# Variants of an Antibody Fv against an ArsR Family Regulator

How does an antibody grip a surface where small nonpolar side chains sit among charged ones? The target is an ArsR family transcriptional regulator from Actinomycetes, a member of a family of DNA-binding proteins. The site studied here combines alanines, leucines and a proline with threonines, glutamates, arginines and a lysine. A binder has to cover the nonpolar part closely without leaving a charge unpaired or facing its like.

All structures and binding outcomes below are computed from modeled complexes; none is a laboratory measurement.

Target sequence: MSADAVFAALGDPTRRHIVETLAAAPATATVLSKDLPMSRQAVAKHLAMLSAAELVSAERRGRETLYTLRLEPLREVTRWVETVGDEWADRLSRLERAIRD

Starting design, heavy and light chains: VH: DVQLQESGPSLVKPSQTLSLTCSVTGDPLTFLAWSWIRKFPGNRLEYMGYVFLSGITNYNPSLKSRISITRDTSKNQYYLDLNSVTTEDTATYYCANGYLEYWGQGTLVTVSA VL: DIVLTQSPATLSVTPGNSVSLSCRASQSIDFFLHWYQQKSHESPRLLIKFADTLASGIPSRFSGSGSGTDFTLSINSVETEDFGMYFCQQTYSSPSTFGGGTKLEIK

Backbone model:
């Protein structure tokens, strides 16, 4: 997974909110849409974008899909940040801490 | 190898603030959210709320004006403050991860004059 | 709030026999129902997540079924270590709520 895909997926405030919600519990698009000002289909589109970045995994449960947050792509972003260069280290380390915090 | 431990006073007077700490050991990326749950005498469980790693919270509406859940990620500690307690807040308090897979041992807090 | 009603309140069983515990929701919660065990002087332990998925490290004699409003926890061939309280929990709608519990005791 490239850092570019993760940055693109997390560039949207709604997708960041979905990630934070999934950190507390796996959920379906139906359950997520109960707390968001958007349709289930719009939530499903955001989940598809998160899935494409491998930030969520999907499990079919009947007619619904259960989404669970995955941490591995965030660890790859951290690795990328540490590799880029020493003059960027403090600012990129702040990004790393912000993603974890 | 992930462990949670509640700490704080076991006796609190009515109208005071109940303050508890949850100390977590283990992989810092293992949990992104931390929950507080309490069990009343008579075995009734109540989900109190959670805090996400970013500091964003979600509280049970029945407690919303009295509850504060915060964290200090540098210490791996998570905090519960419950204001204006009454004897009805006497319970065993548990911290847990967001998925409620890992629970602390629980701490009994008695609210009594 | 979604109310979870557990029945029976107390269930007496001889070790080796099988039992089923009921949890009924006041409205549909799809499959967002979880089961916990709490023995005396211990913290709750997650047994079943999402109605039917066995949690890590839980013996296969435990199983869950149901969807919508009616859910069952089954324990095949109850062992002496299984006695204690059993709680269901829903995570379909905020706030998350728990059932009142079923006490499983030796007959």
């Amino acid at each position: 997974m490239s850092a570019d895909a993760v940055f693109a997926a997390l560039g949207d405030p709604t997708r960041r909110h979905i990630v934070e919600t999934l950190a507390a519990a796996p959920a379906t698009a139906t359950v997520l849409s109960k707390d968001l000002p958007m349709s289930r289909q719009a939530v499903a589109k955001h989940l598809a974008m998160l899935s494409a970045a491998e930030l969520v995994s999907a499990e079919r449960r009947g007619r619904e899909t259960l989404y669970t947050l995955r941490l591995e792509p965030l660890r790859e972003v951290t690795r990328w940040v540490e590799t880029v260069g020493d003059e960027w280290a403090d600012r990129l380390s702040r990004l790393e801490r912000a993603i974890r915090d | 190898d992930v462990q949670l431990q509640e700490s704080g006073p076991s006796l609190v007077k009515p109208s005071q603030t109940l303050s508890l700490t949850c100390s977590v050991t283990g992989d810092p990326l293992t949990f992104l959210a931390w929950s507080w749950i309490r069990k009343f005498p008579g075995n009734r469980l109540e989900y109190m709320g959670y805090v996400f790693l970013s500091g964003i919270t979600n509280y049970n509406p029945s407690l919303k004006s009295r509850i504060s859940i915060t964290r200090d990620t540098s210490k791996n500690q998570y905090y519960l403050d419950l204001n204006s307690v009454t004897t009805e807040d006497t319970a065993t308090y548990y911290c847990a991860n967001g998925y409620l897979e890992y629970w602390g041992q629980g701490t009994l807090v008695t609210v009594s004059a | 709030d979604i109310v979870l009603t557990q029945s029976p309140a107390t269930l007496s069983v001889t070790p080796g026999n099988s039992v089923s515990l009921s949890c009924r929701a006041s409205q549909s919660i799809d499959f967002f129902l979880h089961w916990y065990q709490q023995k005396s002087h211990e913290s709750p332990r997650l047994l079943i997540k999402f109605a039917d998925t066995l949690a890590s490290g839980i013996p296969s004699r435990f199983s869950g079924s149901g969807s919508g409003t009616d859910f069952t926890l089954s324990i095949n061939s109850v062992e002496t270590e299984d006695f204690g309280m059993y709680f269901c929990q829903q995570t379909y709608s905020s706030p998350s709520t728990f059932g009142g519990g079923t006490k499983l005791e030796i007959k």

Residues are numbered sequentially along each chain, not by an antibody scheme. In the starting model, the heavy chain lies mainly over the target's A23, A24 and L71, and the light chain over T28, V31, R61 and L66. Two salt bridges help frame the site: heavy D27 with the target's R75, and light D52 with R61. Each variant is compared with the current lead, which at first is the starting design.

## 1. Heavy G98S and light F32L

Heavy G98, in CDR-H3, makes only slight contact with the target's A24. Light F32, in CDR-L1, packs against A27, T28, V31 and L66. The mutations give one position a small hydroxyl and trim an aromatic ring to a leucine at the other.

The variant is superior by the score and becomes the current lead. The side chain of S98 now hydrogen-bonds to the backbone of A23 and rests on A24. L32 keeps only light contact with P26, T28, V31 and L66, while light T91 gains packing on A25. The new hydrogen bond may outweigh the lost ring contacts, though the two mutations were not separated.

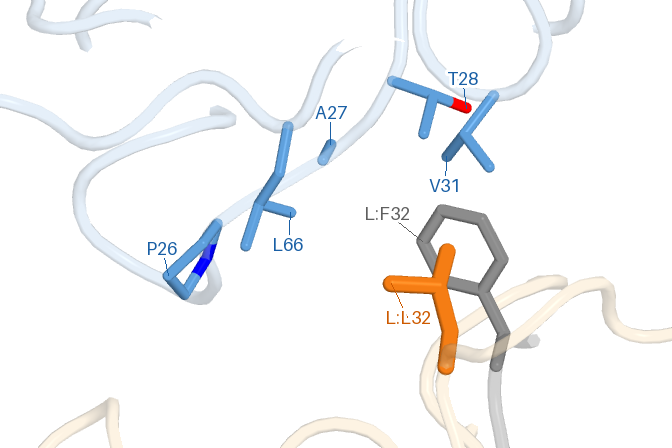
Close-up of light F32L, with the old side chain in gray, the new one in orange and the target's P26, A27, T28, V31 and L66 in blue. Dashes in these pictures mark polar contacts in a single prediction; a bond that most other predictions lack is treated as absent in the text.

## 2. Heavy F52K and heavy Y99W

Heavy F52, in CDR-H2, packs on the target's E20 and A23. Heavy Y99, in CDR-H3, hydrogen-bonds through its side chain to the backbone of L22 and packs on A24, A25 and P26. Here the first becomes a lysine and the second a larger aromatic.

The model scores this variant as far less likely to bind, so the current lead stays. K52 forms hydrogen bonds to H17 and T21 but gives up the packing on E20 and A23. W99 makes a backbone-to-backbone hydrogen bond with A24, yet loses the link to L22 and the contact with A25. Heavy L32 also loses L71. Tryptophan lacks tyrosine's hydroxyl, a plausible part of the cost.

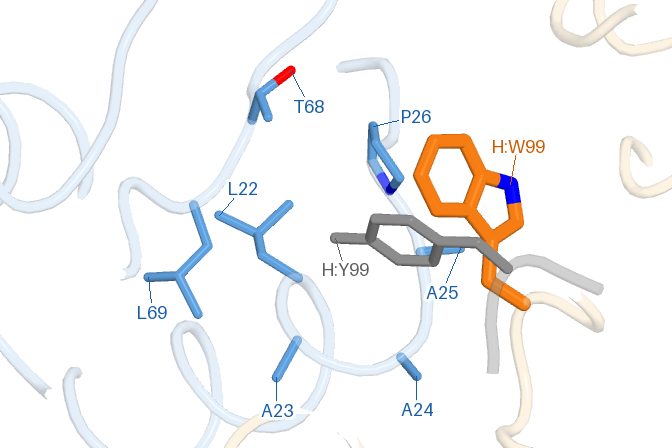
Close-up of heavy Y99W with the target's L22, A23, A24, A25, P26, T68 and L69.

## 3. Heavy L29Q and heavy L32K

Both positions are in CDR-H1. Heavy L29 packs on the target's R75, and heavy L32 on A23 and L71. The mutations replace two nonpolar side chains, one with a neutral polar group and the other with a positive charge.

This pair is predicted to impair binding severely, and the current lead is kept. The model does not settle on a trustworthy pose, so there are no new contacts to interpret. A likely reason is that a charged lysine is a poor substitute for leucine beside A23 and L71, but the share due to L29Q is unknown.

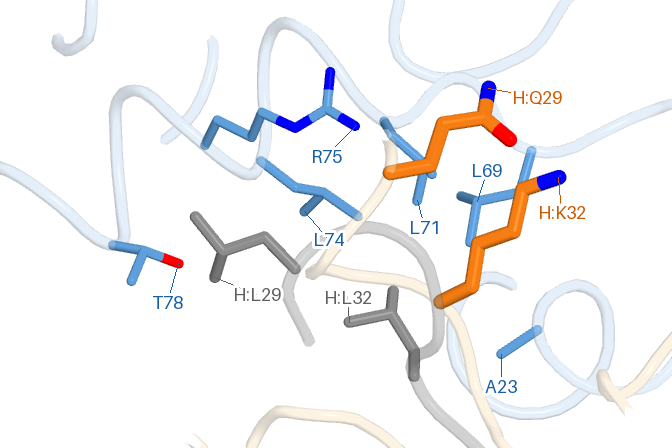
Close-up of heavy L32K and heavy L29Q with the target's A23, L69, L71, L74, R75 and T78.

## 4. Heavy Y50E and heavy S98V

Heavy Y50, in CDR-H2, packs on the target's A24. Heavy S98 packs on the same alanine while its side chain hydrogen-bonds to the backbone of A23. This variant puts an acid at the first position and a nonpolar, branched side chain at the second.

It is far inferior by the score, and the current lead does not change. Again the predicted complex is too uncertain to read contacts from. The chemistry offers a tentative account: glutamate brings a negative charge to a spot where an aromatic ring covered an alanine, and valine cannot make serine's hydrogen bond.

## 5. Heavy Y99N and light S96T

Heavy Y99 returns, with its hydrogen bond to the backbone of L22 and its packing on A24, A25 and P26. Light S96, in CDR-L3, has no steady contact with the target. The mutations are to asparagine and threonine.

By the model, the variant is less likely to bind, and the current lead stands. N99 retains only slight contact with A24, and T96 is as detached as S96 was. The small, polar asparagine probably cannot cover the surface that tyrosine did. Because position 96 touches nothing before or after, the heavy-chain change is the likelier source of the loss.

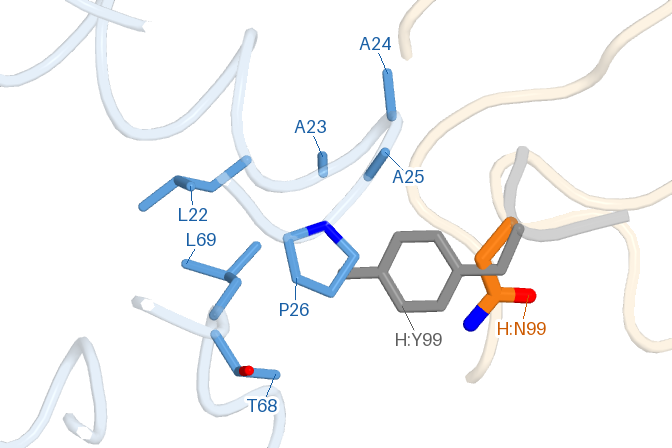
Close-up of heavy Y99N with the target's L22, A23, A24, A25, P26, T68 and L69.

## 6. Heavy T30K and heavy I56H

Heavy T30, in CDR-H1, lightly touches the target's L71 and R75. Heavy I56, in CDR-H2, has a similarly slight contact with E20. One mutation adds a positive charge; the other exchanges a nonpolar side chain for a polar aromatic one.

Together they are predicted to improve binding, and the variant takes over as the current lead. H56 now packs on E20 and hydrogen-bonds to it, whereas K30 touches the same two residues as lightly as T30 did. Light T91 loses its packing on A25. Histidine suits an acidic neighbor better than isoleucine does, which may explain the gain, although K30 was never tested apart from it.

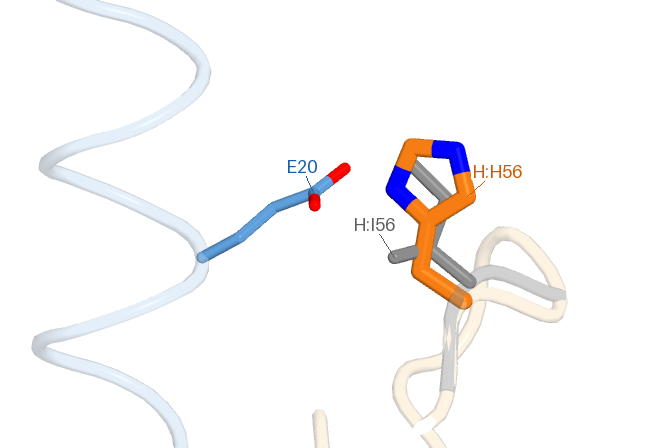
Close-up of heavy I56H with the target's E20.

## 7. Light F31M and light L32I

These neighbors are in CDR-L1. Light F31 packs on the target's T28, R61, E64 and L66, while light L32 lightly touches P26, V31 and L66. The mutations replace a ring with a flexible chain and shift the branching of a leucine.

The variant is much less likely to bind, by the model; the current lead remains. No reliable arrangement emerges, so the contacts cannot explain the result. Loss of the aromatic surface at position 31 is a reasonable suspect, but L32I could contribute too.

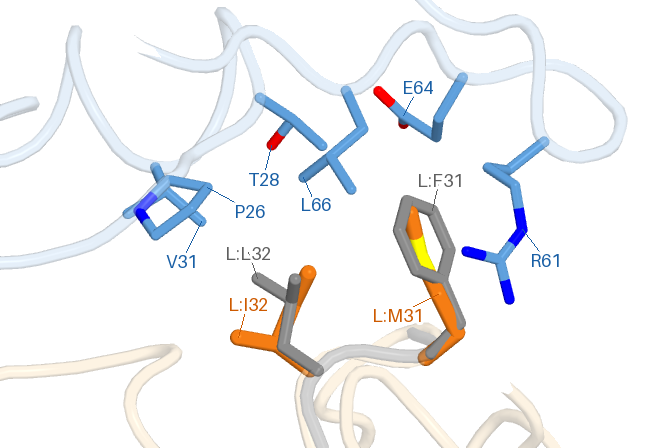
Close-up of light F31M and light L32I with the target's P26, T28, V31, R61, E64 and L66.

## 8. Heavy F31Y with light D30Q, Y92F and S96T

Four mutations arrive together. Heavy F31, in CDR-H1, lightly touches the target's L71. Light D30, in CDR-L1, places its negative charge close to that of E64. Light Y92, in CDR-L3, packs on V31 and K34, and its backbone hydrogen-bonds to K34. Light S96 makes no steady contact.

The combination is superior by the score and becomes the current lead. Q30 now hydrogen-bonds to T28, T30 and E64 and packs on T28 and E64. F92 keeps the earlier contacts and adds T30, and light T91 again packs on A25. Heavy Y31 and light T96 behave much like the residues they replace. Removing the like charge near E64 probably helps, but no variant isolates it.

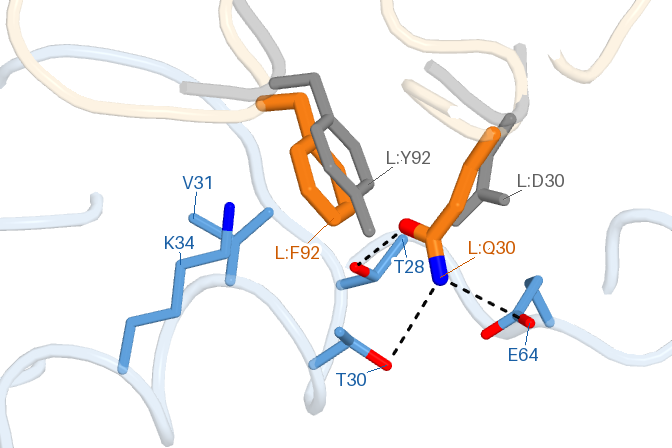
Close-up of light Y92F and light D30Q with the target's T28, T30, V31, K34 and E64.

## 9. Heavy S98V and heavy Y99L

In the current lead, heavy S98 hydrogen-bonds to the backbone of A23 and packs on A24; heavy Y99 hydrogen-bonds to the backbone of L22 and packs on A24, A25 and P26. Both now become aliphatic.

The result is inferior by the score, leaving the current lead in place. V98 still packs on A24, but L99 packs only on A25. Neither new side chain can hydrogen-bond, so both links to the target's backbone disappear, which probably matters. Heavy H56 also loses its contacts with E20.

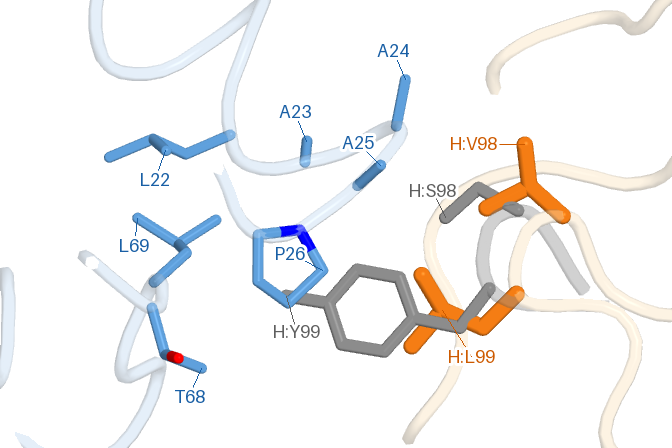
Close-up of heavy Y99L and heavy S98V with the target's L22, A23, A24, A25, P26, T68 and L69.

## 10. Heavy Y99W and light L32R

Tryptophan is tried again at heavy 99, in place of the tyrosine that bonds to L22 and packs on A24, A25 and P26. Light L32, which lightly touches the target's P26, T28, V31 and L66, becomes arginine.

Binding is predicted to be greatly impaired, so the current lead holds. The modeled pose is not dependable enough to show what replaces the old contacts. A bulky positive charge is a doubtful fit beside V31 and L66, but the tryptophan may be equally responsible.

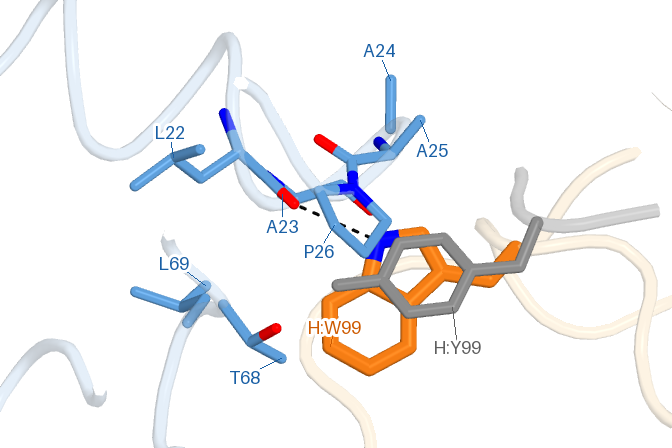
Close-up of heavy Y99W with the target's L22, A23, A24, A25, P26, T68 and L69.

## 11. Heavy K30G and light Q30Y

Heavy K30 lightly touches the target's L71 and R75. Light Q30 hydrogen-bonds to T28, T30 and E64 and packs on T28 and E64. The mutations remove one side chain and replace the other with an aromatic.

The model rates the variant less likely to bind, and the current lead continues. G30 keeps a faint contact with L71 only. Y30 packs on E64 but has none of glutamine's hydrogen bonds, and light T91 loses A25. The missing polar contacts at light 30 are the larger visible change and perhaps the main cost.

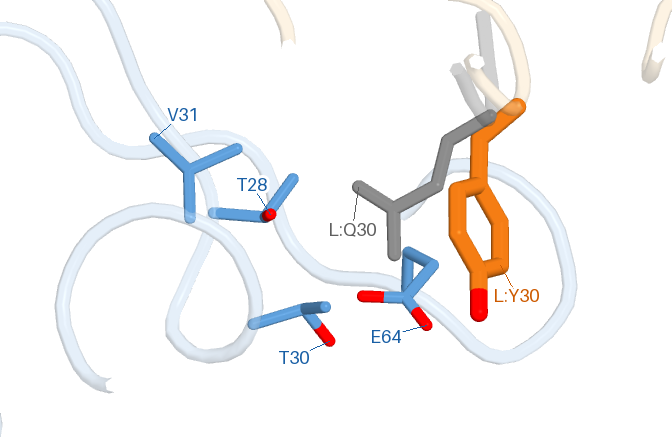
Close-up of light Q30Y with the target's T28, T30, V31 and E64.

## 12. Heavy L32G and light L32Q

Two leucines share a number on different chains. Heavy L32 packs on the target's A23 and L71; light L32 lightly touches P26, T28, V31 and L66. They become glycine and glutamine.

This variant is predicted to impair binding, and it does not displace the current lead. Heavy G32 retains a trace of contact with L71. Light Q32 gains a side-chain hydrogen bond to the backbone of P26, and heavy A33 packs on A23. Against that, heavy H56 loses its hydrogen bond to E20, and light Q30 loses both its bond to T28 and its packing there. Glycine has no side chain to cover A23 and L71, a probable contributor.

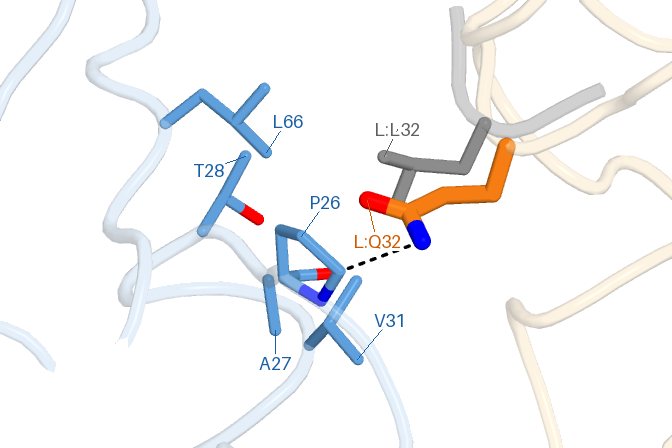
Close-up of light L32Q with the target's P26, A27, T28, V31 and L66.

## 13. Heavy L29V and light T91S

Heavy L29 now has only slight contact with the target's L71 and R75. Light T91, in CDR-L3, packs on A25. Each mutation makes a side chain a little smaller.

The score is essentially unchanged, so the current lead is retained. V29 touches the same residues just as lightly, while S91 has no steady contact. The packing on A25 may therefore add little, unless a small gain from L29V hides its loss.

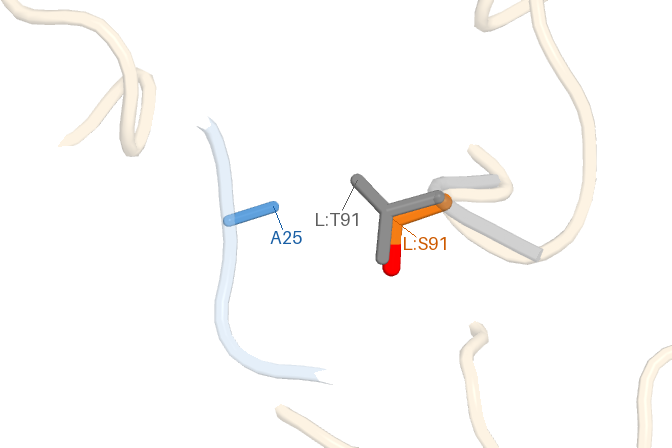
Close-up of light T91S with the target's A25.

## 14. Heavy S54N and light F31Y

Heavy S54, in CDR-H2, hydrogen-bonds to the target's E20. Light F31 packs on T28, R61, E64 and L66. The first mutation enlarges a polar side chain, and the second adds a hydroxyl to a ring.

The variant comes out inferior by the score, and the current lead is unchanged. N54 preserves the hydrogen bond to E20. Y31 still packs on R61, E64 and L66 but no longer on T28. That single lost contact does not fully explain the result, and the two mutations cannot be told apart.

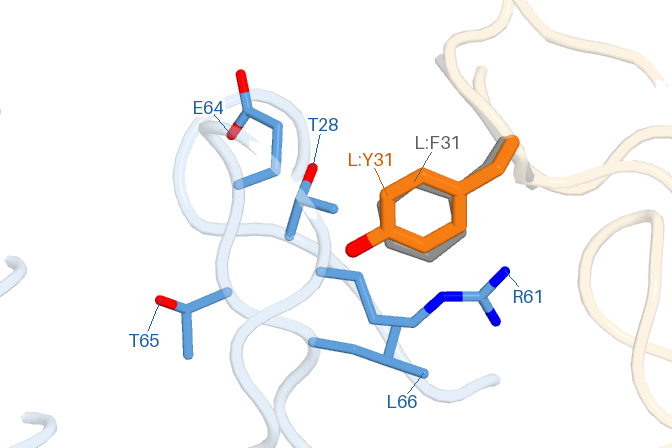
Close-up of light F31Y with the target's T28, R61, E64, T65 and L66.

## 15. Heavy F52K and Y99I with light L32E and F50L

Heavy F52 packs on the target's E20 and A23, and heavy Y99 makes its usual contacts with L22, A24, A25 and P26. Light L32 lightly touches P26, T28, V31 and L66. Light F50, in CDR-L2, packs on P26 and L66, with a hydrogen bond from its backbone to R61. All four change at once, and three aromatic rings are lost.

The model finds this variant far less likely to bind; the current lead survives. The complex is not resolved with confidence, so the loss cannot be assigned to any one position. Less aromatic cover, together with new charges near nonpolar residues, is a sensible but untested explanation.

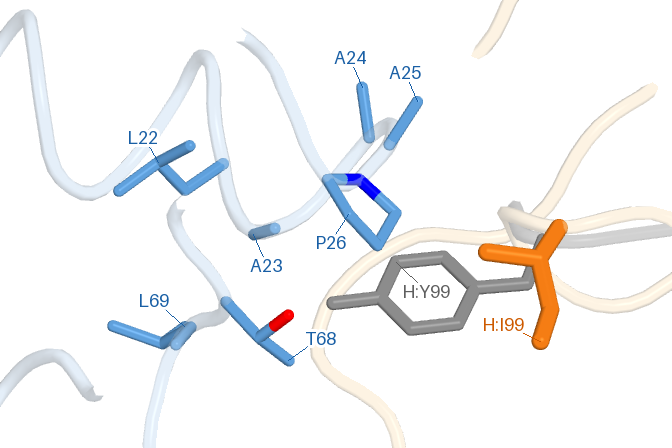
Close-up of heavy Y99I, laid onto the earlier design's pose, with the target's L22, A23, A24, A25, P26, T68 and L69.

## 16. Heavy S54E and heavy Y99H

Heavy S54 hydrogen-bonds to the target's E20, and heavy Y99 bonds to the backbone of L22 while packing on A24, A25 and P26. The mutations introduce an acid and a smaller, polar ring.

The pair is predicted to impair binding, and the current lead stays. E54 lies close to E20, negative beside negative. H99 packs on P26 alone, without the bond to L22. Repulsion at E20 is a likely part of the penalty, along with the reduced contact at position 99.

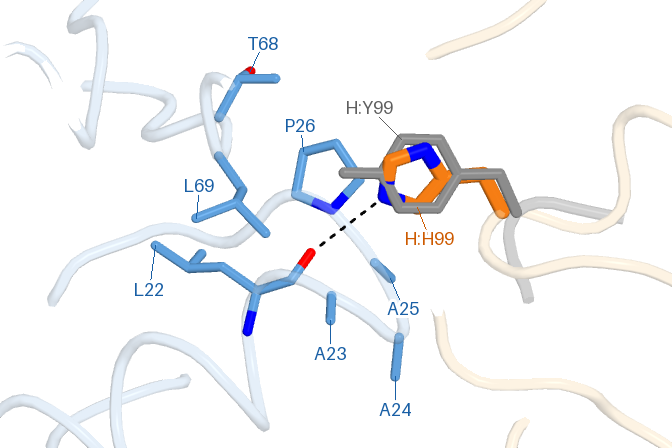
Close-up of heavy Y99H with the target's L22, A23, A24, A25, P26, T68 and L69.

## 17. Heavy Y50D and heavy Y99F

Heavy Y50 packs on the target's A24. Heavy Y99 bonds to the backbone of L22 and packs on A24, A25 and P26. One tyrosine becomes a short acid; the other loses only its hydroxyl.

Inferior by the score, this variant leaves the current lead as it was. D50 has no steady contact. F99 still packs on A25 and P26 and forms a backbone-to-backbone hydrogen bond with A24, but the bond to L22 is gone. Light L32 gains packing on T28, while heavy H56 loses its hydrogen bond to E20 and light T91 loses A25. Phenylalanine cannot replace the hydroxyl's bond, though Y50D may account for much of the loss.

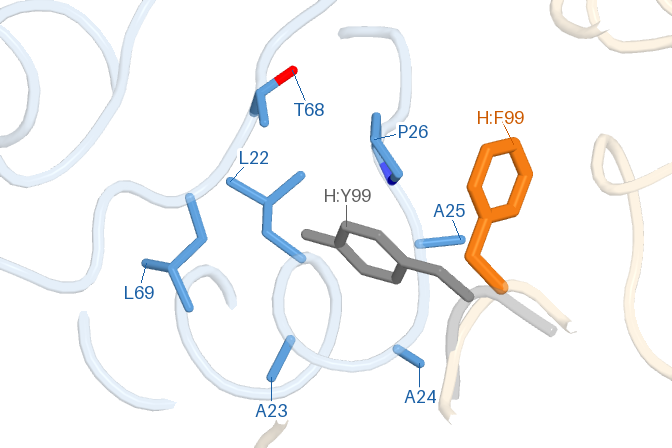
Close-up of heavy Y99F with the target's L22, A23, A24, A25, P26, T68 and L69.

## 18. Heavy L32A and heavy Y99M

Heavy L32 packs on the target's A23 and L71, and heavy Y99 makes the same contacts with L22, A24, A25 and P26 as before. The mutations shorten the leucine and replace the tyrosine with a flexible, nonpolar chain.

The variant is less likely to bind, by the model, so the current lead is not replaced. A32 makes only slight contact with A23 and L71. M99 packs on P26 alone, though heavy A33 gains packing on A23. Both new side chains cover less of the target, the probable reason for the decline.

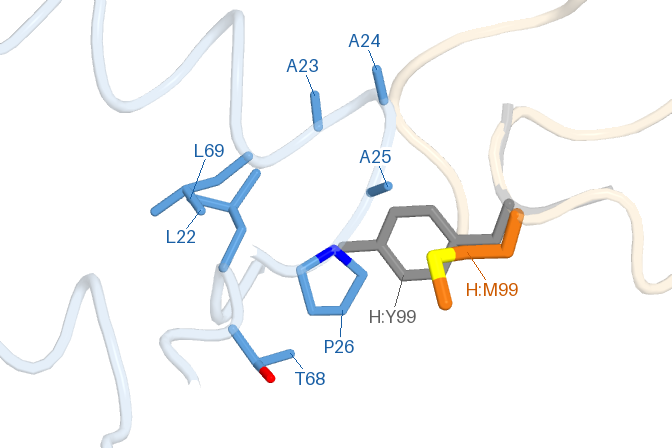
Close-up of heavy Y99M with the target's L22, A23, A24, A25, P26, T68 and L69.

## The overall best design

The best design is the lead established by variant 8. It carries heavy G98S, T30K, I56H and F31Y, and light F32L, D30Q, Y92F and S96T. It is far superior to the starting design by the score, and its interface is modeled with confidence. Whether it binds in reality is unknown.

Final design, heavy and light chains: VH: DVQLQESGPSLVKPSQTLSLTCSVTGDPLKYLAWSWIRKFPGNRLEYMGYVFLSGHTNYNPSLKSRISITRDTSKNQYYLDLNSVTTEDTATYYCANSYLEYWGQGTLVTVSA VL: DIVLTQSPATLSVTPGNSVSLSCRASQSIQFLLHWYQQKSHESPRLLIKFADTLASGIPSRFSGSGSGTDFTLSINSVETEDFGMYFCQQTFSSPTTFGGGTKLEIK

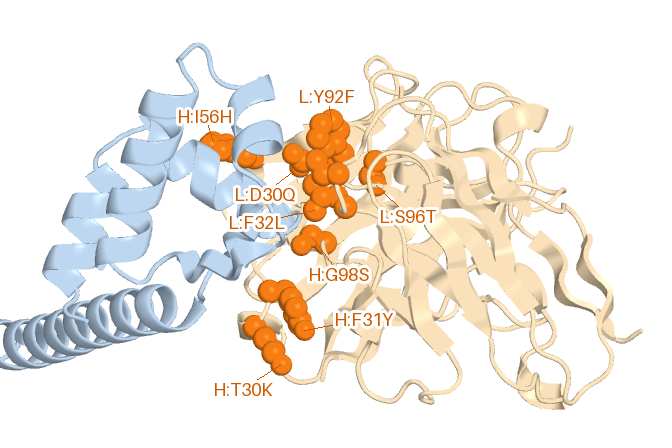
The whole final complex, with the target in pale blue, the binder in pale orange and the side chains that differ from the start as orange spheres.

## What this target wants from a binder

The predictions favor tyrosine at heavy 99, where it combines a hydrogen bond to the backbone of L22 with packing on A24, A25 and P26. Tryptophan, asparagine, leucine, isoleucine, histidine, phenylalanine and methionine all appeared in losing variants. Each had a partner mutation, but the asparagine case is the clearest, since its partner touched nothing. Beside it, serine at heavy 98 is favored for its bond to the backbone of A23; valine lost in both of its combinations.

Around A23, A24 and L71, the heavy chain appears to need nonpolar or aromatic cover: leucine at 32, tyrosine at 50 and phenylalanine at 52. Lysine, glycine and alanine at 32, acids at 50 and lysine at 52 are best avoided, although none was tested alone. Near E20, small polar or hydrogen-bonding side chains look suitable, with serine at heavy 54 and histidine at 56. An added acid there risks repulsion.

On the light chain, glutamine at 30 is favored over aspartate or tyrosine because it can hydrogen-bond to T28, T30 and E64. Phenylalanine at 31 covers T28, R61, E64 and L66, and neither methionine nor tyrosine was in a winning variant. Leucine at 32 is the safest choice seen; isoleucine, arginine, glutamine and glutamate all came in losing combinations. Phenylalanine at 50 and 92 supplies further aromatic packing, while aspartate at 52 pairs with R61 and was never changed.

Some positions seem more tolerant. Valine at heavy 29 and serine at light 91 together changed little, and light 96 has no steady contact. The broad lesson is to keep the aromatic and leucine cover, match the target's charges with opposite or neutral polar groups, and preserve the side-chain hydrogen bonds to the backbone of A23 and L22.